# Substitutions in a nanobody directed at a YybH family protein

The target was a YybH family protein from Micrococcales.

Target sequence: MASRQRRREIKEHTPAARALADLIGATNTHDFDMVSPLLAPDVVYHFTDETVRGRAAAREYFERTWHTVRDEEYGIEDVEWLVSSEATAVASYRFVWRGIIDGLPRSGSGRATNVFVRAAENRWLLAHEHLSPEPGAT

Starting nanobody, numbered sequentially rather than by an antibody scheme: QVQLVESGGGLVQAGGSLRLSCAASGILVSDVVMAWYRQDPGKQRALVARIILDGSTKYDDSVKGRFTISRDNAKNTVHLQMNSLKPEDTAVYYCNAHWLSINEEYWGQGTQVTVSS

Predicted structure:
């Protein structure tokens, strides 16, 4: 029941919105081979704890995170498209995650900005992600 | 409504070849992860081969060099070319589609492959 609202919202999206939804779905497979083709080759991530550049560094970060946070589920809420052009799209949203660290349930959330670019063959790829903590977090 | 229809299974002698086909409707095979799974009696389905959105592929080690997955976007079909077949390749083979953006999977009815020695 809970996921039906999200399914309806996804099917009405632009190509960039589809790319964002595919990226979240791929992330939750915990298989970077599913994630890699959705990233620009020179993607830049500013995670809350580390900056990584390129697909190879991103793989190392994602795989380390999935080993540390068991059964991680990553989601997004309150997606707002700040830019939507034929070549570039920018989304702002709240990210949420949950998982198991050292046998204990853990969860977190924060804010994200994603920049998507249209590449060859009308593929939309993540070029940049910037994360920041929730407002007022310590 | 998504449908996957497999064909091309059957009985073949060891060393022979078969070509499995999966015709998709209700989705574009280029938009989803397409895969072939096998199921042995009493076991869970196991991945044999997959092809993802950018066309890259992954194979189970037991079939590498013998099986090839391919996608025909114009006909909206996926194929599994099975060469140098062995009796241990005997199983029911299923076409699978994984629509990442909505986290939904779809399965075909399965097609029997039987390899006699």
């Amino acid at each position: 029941m809970a996921s039906r609202q999200r399914r309806r919202e996804i099917k009405e999206h632009t190509p960039a919105a589809r790319a964002l939804a595919d990226l979240i779905g791929a992330t939750n497979t915990h298989d970077f081979d599913m994630v890699s083709p959705l990233l620009a080759p020179d993607v830049v991530y500013h995670f809350t704890d580390e900056t990584v550049r390129g697909r190879a560094a991103a793989r190392e970060y994602f795989e380390r995170t999935w080993h540390t946070v068991r059964d991680e589920e990553y989601g997004i809420e309150d997606v707002e498209w700040l830019v939507s052009s034929e070549a570039t799209a920018v989304a702002s949203y709240r990210f949420v995650w949950r998982g198991i660290i050292d046998g204990l349930p853990r969860s977190g959330s924060g804010r994200a900005t994603n920049v998507f670019v249209r590449a060859a063959e009308n593929r939309w790829l993540l070029a940049h992600e910037h994360l920041s903590p929730e407002p007022g977090a310590t | 409504q998504v449908q996957l229809v497999e064909s091309g299974g059957g009985l073949v002698q060891a060393g022979g070849s078969l070509r499995l086909s999966c015709a998709a409707s209700g989705i574009l095979v280029s938009d989803v992860v397409m895969a072939w799974y096998r199921q042995d009696p009493g076991k869970q389905r196991a991945l044999v081969a997959r092809i993802i959105l950018d066309g890259s592929t992954k194979y189970d080690d037991s079939v590498k060099g013998r099986f090839t997955i391919s996608r025909d976007n114009a006909k909206n079909t996926v194929h599994l070319q099975m060469n140098s077949l062995k009796p241990e390749d005997t199983a029911v083979y299923y076409c699978n589609a994984h629509w990442l953006s909505i986290n939904e999977e779809y399965w075909g009815q399965g097609t029997q492959v039987t390899v006699s020695s």

All structures and effects on binding described here were computed from a model's assessment of the interface, and none was measured.

1. Trp99Asp, in the binder's CDR3, produced a large increase in predicted affinity. The tryptophan had rested against Arg18 on a target helix, whereas the aspartate formed a salt bridge with it, and binder Ser101 also came into contact with that arginine. The new carboxylate lay near the like charge of target Asp22, but pairing with Arg18 apparently outweighed any repulsion. This variant became the working design.

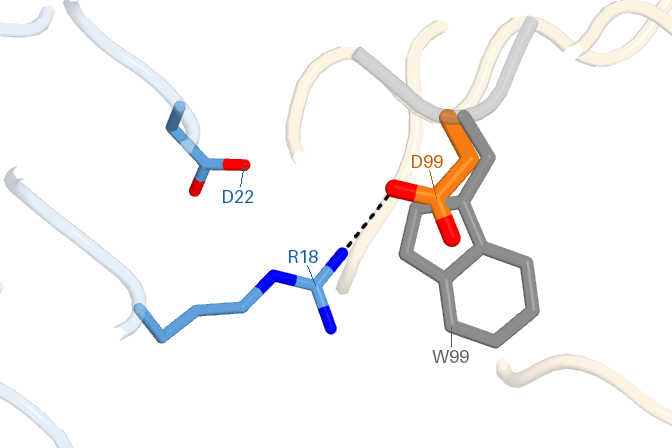
Trp99Asp beside target Arg18 and Asp22, with the old side chain in gray, the new one in orange and target residues in blue. Here and below, any dashes link polar atoms that lie close in one sampled model; the text goes by what most predictions agree on, which may be fewer bonds.

2. With Val33Arg in CDR1, predicted affinity decreased sharply. Both side chains contacted target Met34, but the arginine found no charged partner, and the salt bridge between binder Asp31 and target Arg18 disappeared. A long, charged residue probably suited the nonpolar methionine less well than a compact valine did. The working design kept Val33.

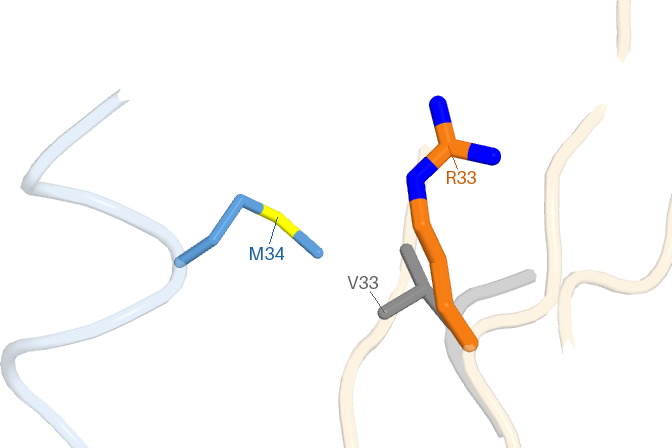
Val33Arg shown with target Met34.

3. Ser101Gly in CDR3 left predicted affinity about the same. Glycine gave up the serine's contacts with target Arg18 and Ala21 while preserving the backbone hydrogen bond to target Asp22. This suggested that the main chain mattered more here than the small side chain. The substitution was not carried forward.

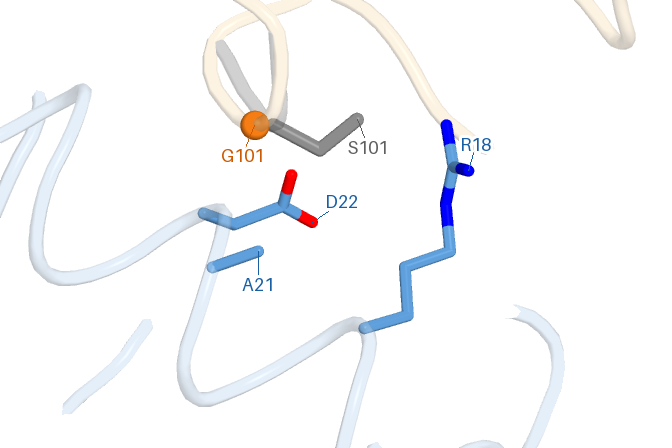
Ser101Gly near target Arg18, Ala21 and Asp22.

4. The CDR1 substitution Asp31Ile made no appreciable difference to predicted affinity. Isoleucine could not reproduce the aspartate's salt bridge to target Arg18, but it still lay against that residue and retained the backbone hydrogen bond to it. This particular salt bridge therefore seemed dispensable, perhaps because binder Asp99 already offered the arginine a negative charge. The binder kept Asp31.

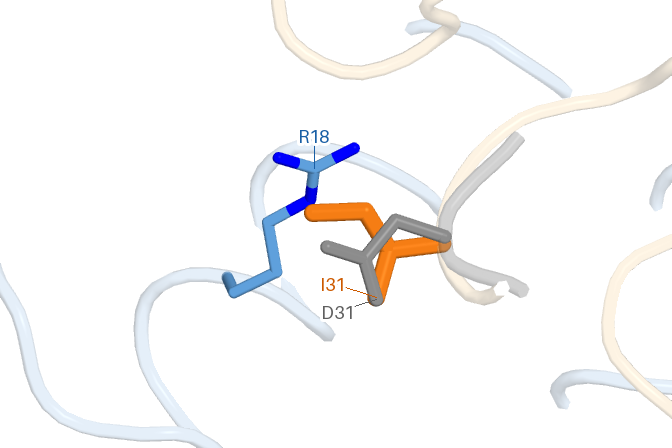
The binder's Asp31Ile substitution next to target Arg18.

5. Predicted affinity decreased with Leu100Ile in CDR3. Leucine had fitted against Gly25 and Ala26 on the target helix; isoleucine met target Asp22 and Ala26 instead, and neighboring binder Ser101 lost its backbone hydrogen bond to Asp22. The two side chains are isomers, but isoleucine branches closer to the backbone, which may have disturbed how the loop sat on the helix. Leucine stayed.

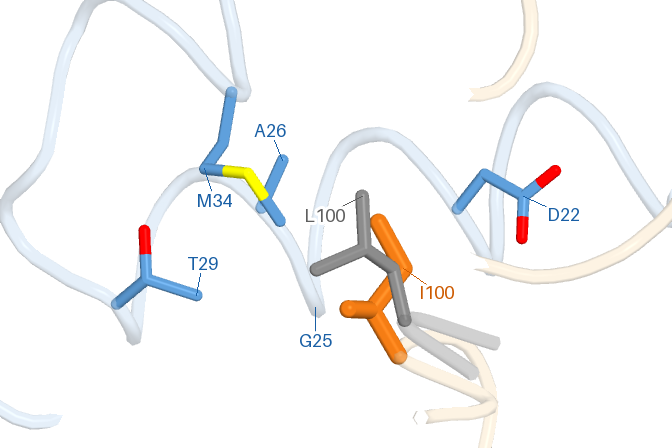
Leu100Ile among target Asp22, Gly25, Ala26, Thr29 and Met34.

6. Asp54Thr, in CDR2, caused a large decrease in predicted affinity. Threonine touched target Pro37 and Arg123, as aspartate had, while binder Asp31 lost its salt bridge to target Arg18. That loss had been tolerated in variant 4, so it was a weak explanation by itself. Placing a neutral side chain where an acidic one had faced Arg123 may have contributed, although Asp54 had no modelled salt bridge there. The variant was set aside.

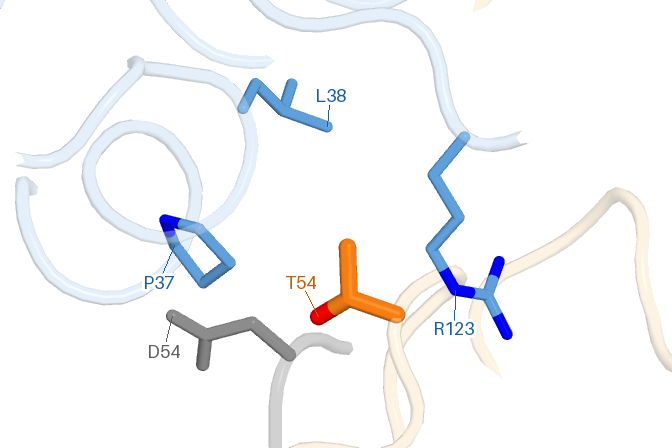
Asp54Thr with target Pro37, Leu38 and Arg123.

7. Asp54Gly, at the same position, held predicted affinity roughly steady. Glycine only grazed target Pro37 and Arg123, but the adjacent binder Leu53 settled against target Asp22 and Leu38. A negative charge at position 54 was thus not essential. Removing the side chain may have let the loop adjust and recover through Leu53 what it had given up. The working design retained Asp54.

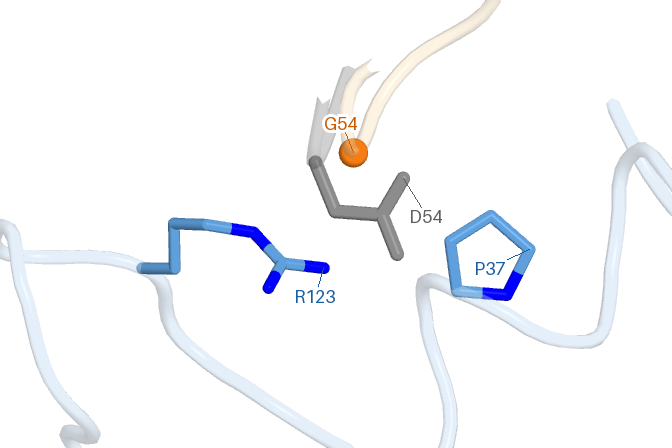
Asp54Gly alongside target Pro37 and Arg123.

8. A steep decrease in predicted affinity followed Asp54Asn. Asparagine is close to aspartate in size and shape, and it maintained the contacts with target Pro37 and Arg123, though the salt bridge from binder Asp31 to target Arg18 was again lost. Taken with the glycine result, this suggested that a side chain in this space was better tolerated when it carried a negative charge. Asparagine was not adopted.

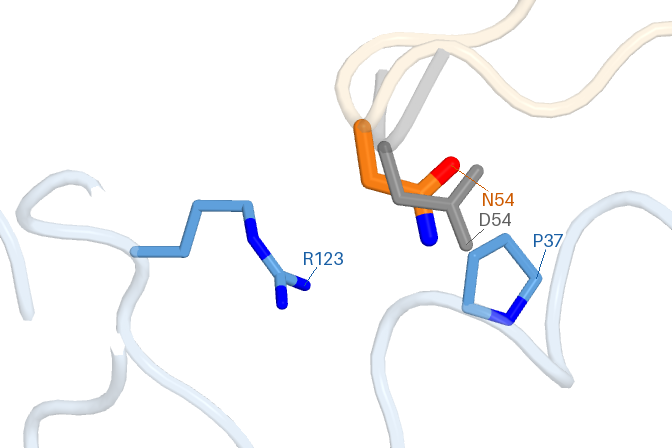
Asp54Asn in relation to target Pro37 and Arg123.

9. Asp54Met decreased predicted affinity by a wide margin. Methionine also reached target Pro37 and Arg123, and this time no interaction was lost elsewhere, so the contacts alone did not explain the result. It did fit the idea that an uncharged side chain beside Arg123 was less favorable than either aspartate or no side chain at all. Asp54 remained in place.

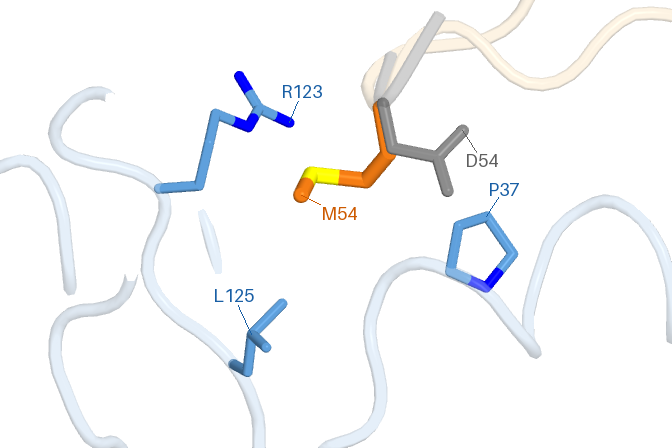
Asp54Met shown with target Pro37, Arg123 and Leu125.

10. Predicted affinity was essentially unchanged by Glu104Lys in CDR3. Neither glutamate nor lysine made a persistent contact with the target, which probably explained why even a charge reversal had so little effect. A residue can belong to a binding loop without being part of the interface. The working design kept Glu104.

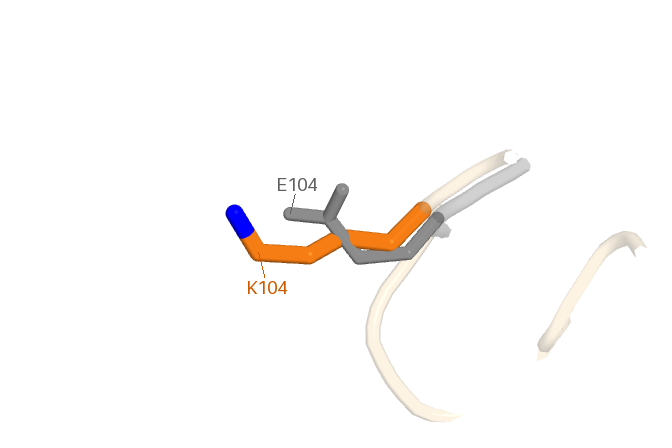
Glu104Lys, with no target residue near enough to be drawn.

11. Leu53Arg in CDR2 brought a large decrease in predicted affinity. Leucine had only brushed target Asp22 and Leu38. Arginine formed a salt bridge with Asp22, but it also put a positive charge close to target Arg18. Repulsion, along with the cost of drawing a charged group out of water, may have exceeded the benefit of the new pair. Leu53 was retained.

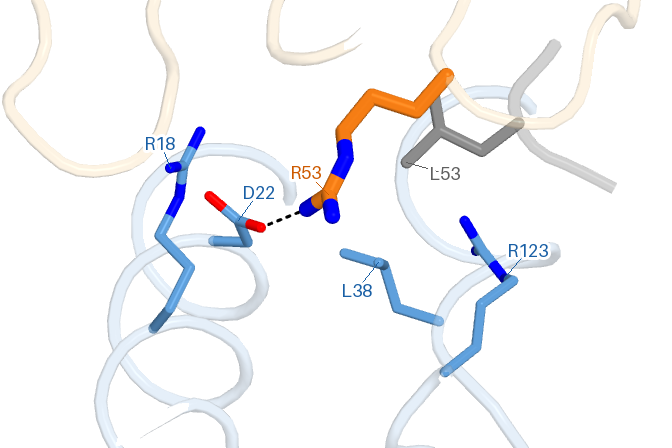
Leu53Arg among target Arg18, Asp22, Leu38 and Arg123.

12. When Ser101Tyr was introduced into CDR3, predicted affinity decreased greatly. Tyrosine still contacted target Arg18 and Ala21, but the backbone hydrogen bond to target Asp22 was gone. Elsewhere, binder Asp31 lost its salt bridge to target Arg18, binder Asp54 left target Pro37, and binder Asp99 no longer lay near Asp22. Changes across all three loops suggested that the bulky ring had shifted the nanobody on the target. The substitution was discarded.

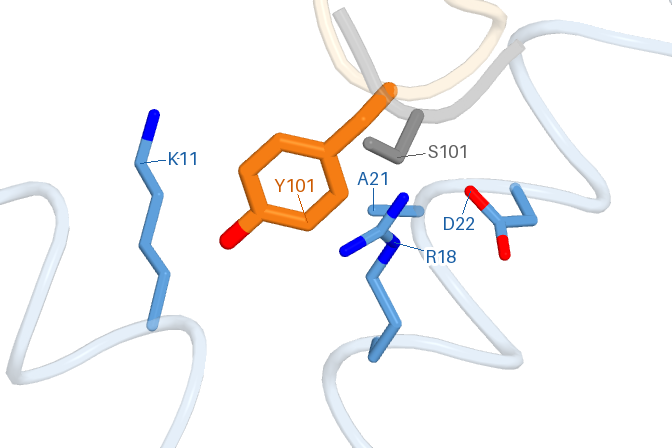
Ser101Tyr beside target Lys11, Arg18, Ala21 and Asp22.

13. Ser101Ala gave about the same predicted affinity as the working design. Alanine preserved the contacts with target Arg18 and Ala21 and the backbone hydrogen bond to target Asp22. The salt bridge between binder Asp31 and target Arg18 disappeared without evident cost. As with glycine, a small residue that allowed the backbone bond appeared sufficient. With no gain from the change, serine stayed.

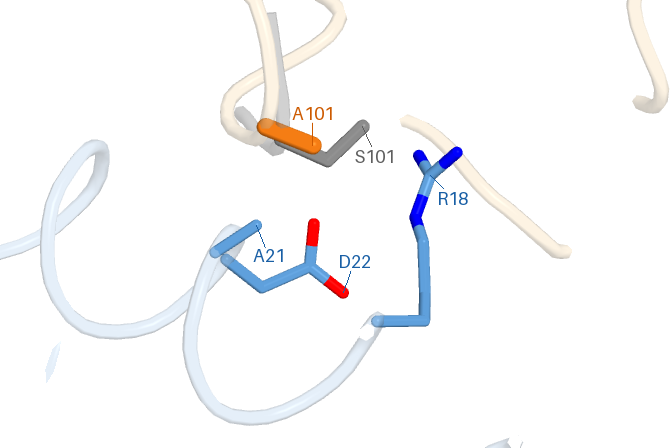
Ser101Ala with target Arg18, Ala21 and Asp22.

14. Ile102Val in CDR3 had little effect on predicted affinity. Neither residue engaged the target in a sustained way, so shortening the side chain by one carbon presumably removed nothing on which the interface relied. The working design continued with Ile102.

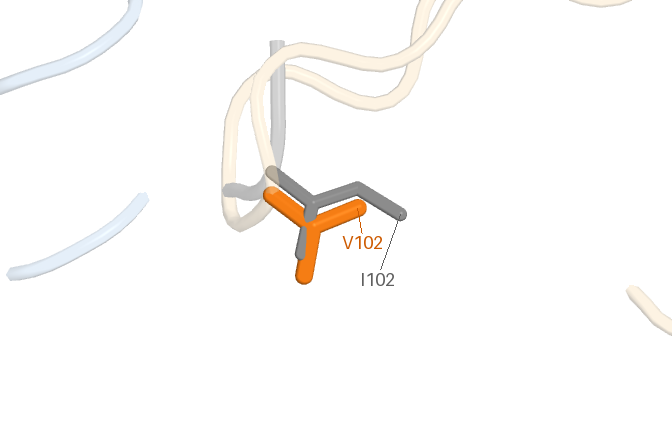
Ile102Val, with no target residue within drawing distance.

15. After Arg50Asn in CDR2, predicted affinity stayed about level. Arginine had formed salt bridges with the target's Asp31 and Asp33 and leaned against its Met34. Asparagine kept only a glancing contact with Met34, while binder Leu53 gained one with target Asp22. That gain may have compensated, or the bridges may have been worth little, as is common for charge pairs exposed to water. Arg50 was kept.

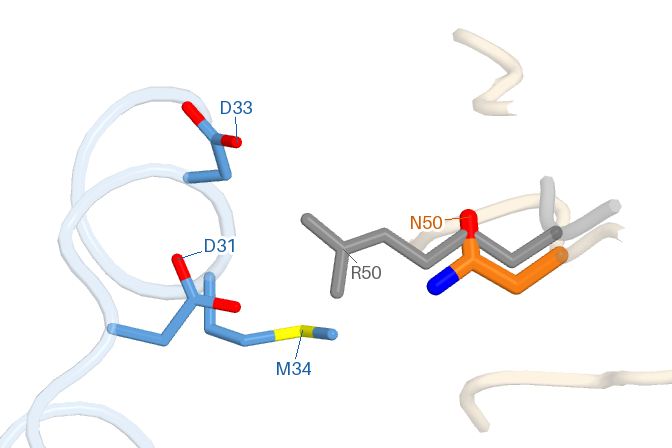
Arg50Asn near the target's Asp31, Asp33 and Met34.

16. Ile52Val in CDR2 increased predicted affinity. Valine maintained the isoleucine's contact with target Pro37, and neighboring binder Leu53 came to rest against target Asp22. The shorter side chain may have let the loop sit closer while still giving the proline a nonpolar partner. The Leu53 contact was unlikely to be the whole reason, since it had also appeared in variants 7 and 15 without a net gain. This variant, which also carried Trp99Asp, became the working design.

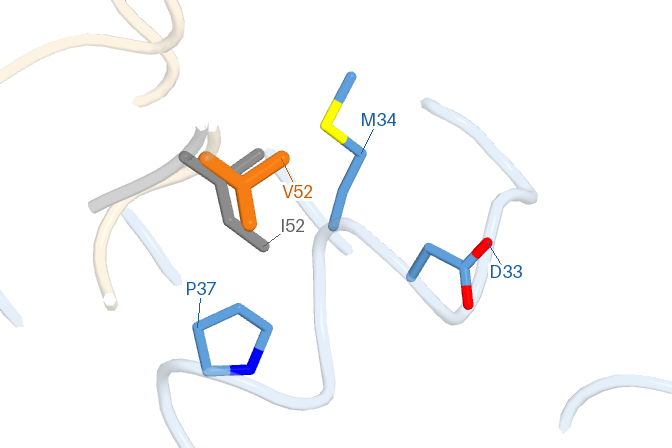
Ile52Val alongside target Asp33, Met34 and Pro37.

17. Ser101Pro in CDR3 led to a decrease in predicted affinity. Proline stayed in contact with target Arg18, Ala21 and Asp22, but lacked the serine's hydrogen bond to Arg18 and its backbone hydrogen bond to Asp22. Binder Asp99 and Leu100 also drew away from Asp22. A new backbone hydrogen bond to target Arg7 and a salt bridge from binder Lys58 to target Asp33 evidently did not compensate. Proline has no amide hydrogen and restricts the main chain, either of which could have cost the bond to Asp22. Serine was retained.

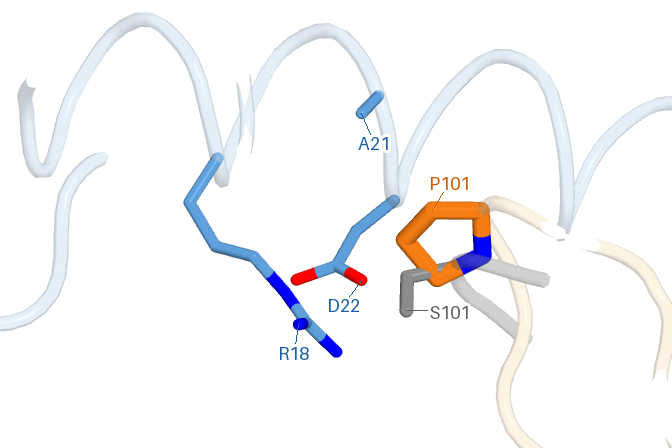
Ser101Pro next to target Arg18, Ala21 and Asp22.

18. With Leu100Glu in CDR3, predicted affinity decreased sharply. Leucine had covered target Asp22, Gly25 and Ala26, whereas glutamate contacted target Ala26 and Met34, and binder Leu53 lost its contact with Asp22. A carboxylate was probably a poor match for this largely nonpolar patch with acidic residues nearby. The working design kept Leu100.

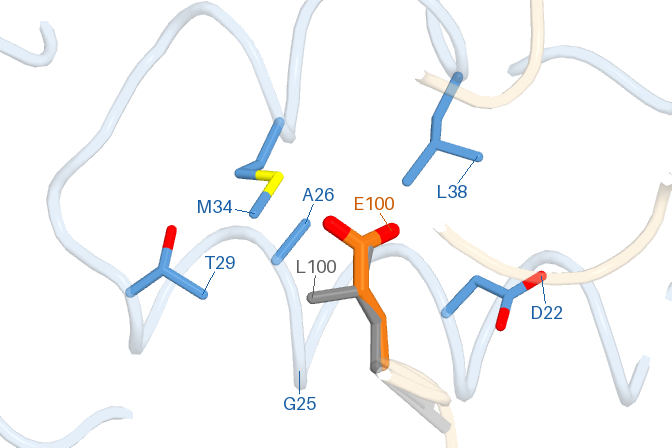
Leu100Glu among target Asp22, Gly25, Ala26, Thr29, Met34 and Leu38.

The best design overall combined Trp99Asp and Ile52Val. Its predicted affinity was far higher than that of the starting nanobody, and its interface was modelled with confidence.

Final sequence: QVQLVESGGGLVQAGGSLRLSCAASGILVSDVVMAWYRQDPGKQRALVARIVLDGSTKYDDSVKGRFTISRDNAKNTVHLQMNSLKPEDTAVYYCNAHDLSINEEYWGQGTQVTVSS

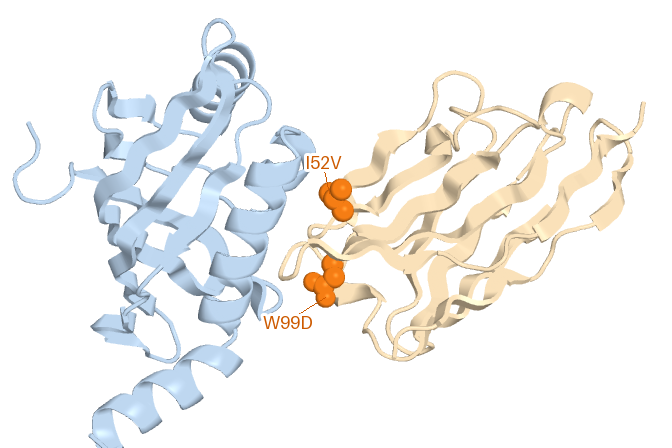
The whole final complex, with the target in pale blue, the binder in pale orange and the side chains changed by Ile52Val and Trp99Asp as orange spheres.

Against this target, the predictions favored a binder whose CDR3 fitted closely along the helical stretch from Arg18 to Ala26. At binder position 99 they preferred aspartate, paired with target Arg18, to tryptophan. At position 100 they preferred leucine, lying over target Asp22, Gly25 and Ala26, to either its isomer or glutamate. At position 101 they accepted serine, alanine or glycine, all small residues that preserved the backbone hydrogen bond to target Asp22. Every variant that lost this bond had lower predicted affinity.

Around target Met34, Pro37 and Leu38, the predictions favored modestly sized nonpolar side chains: valine at binder positions 33 and 52, and leucine at 53. Position 54, beside target Pro37 and Arg123, did best with aspartate or glycine. The salt bridges made by binder Asp31 and Arg50 could be given up in separate variants at little predicted cost, and positions 102 and 104, which had no lasting target contact, tolerated the substitutions tried.

The choices to avoid, according to these predictions, were arginine at binder position 33 or 53, isoleucine or glutamate at 100, a bulky ring or proline at 101, and threonine, asparagine or methionine at 54. A new salt bridge was no guarantee of a gain. Target Arg18 and Asp22 lay close together, so a charge that paired with one also approached the other, and the computed balance favored an acidic residue at binder position 99 but not a basic one at 53.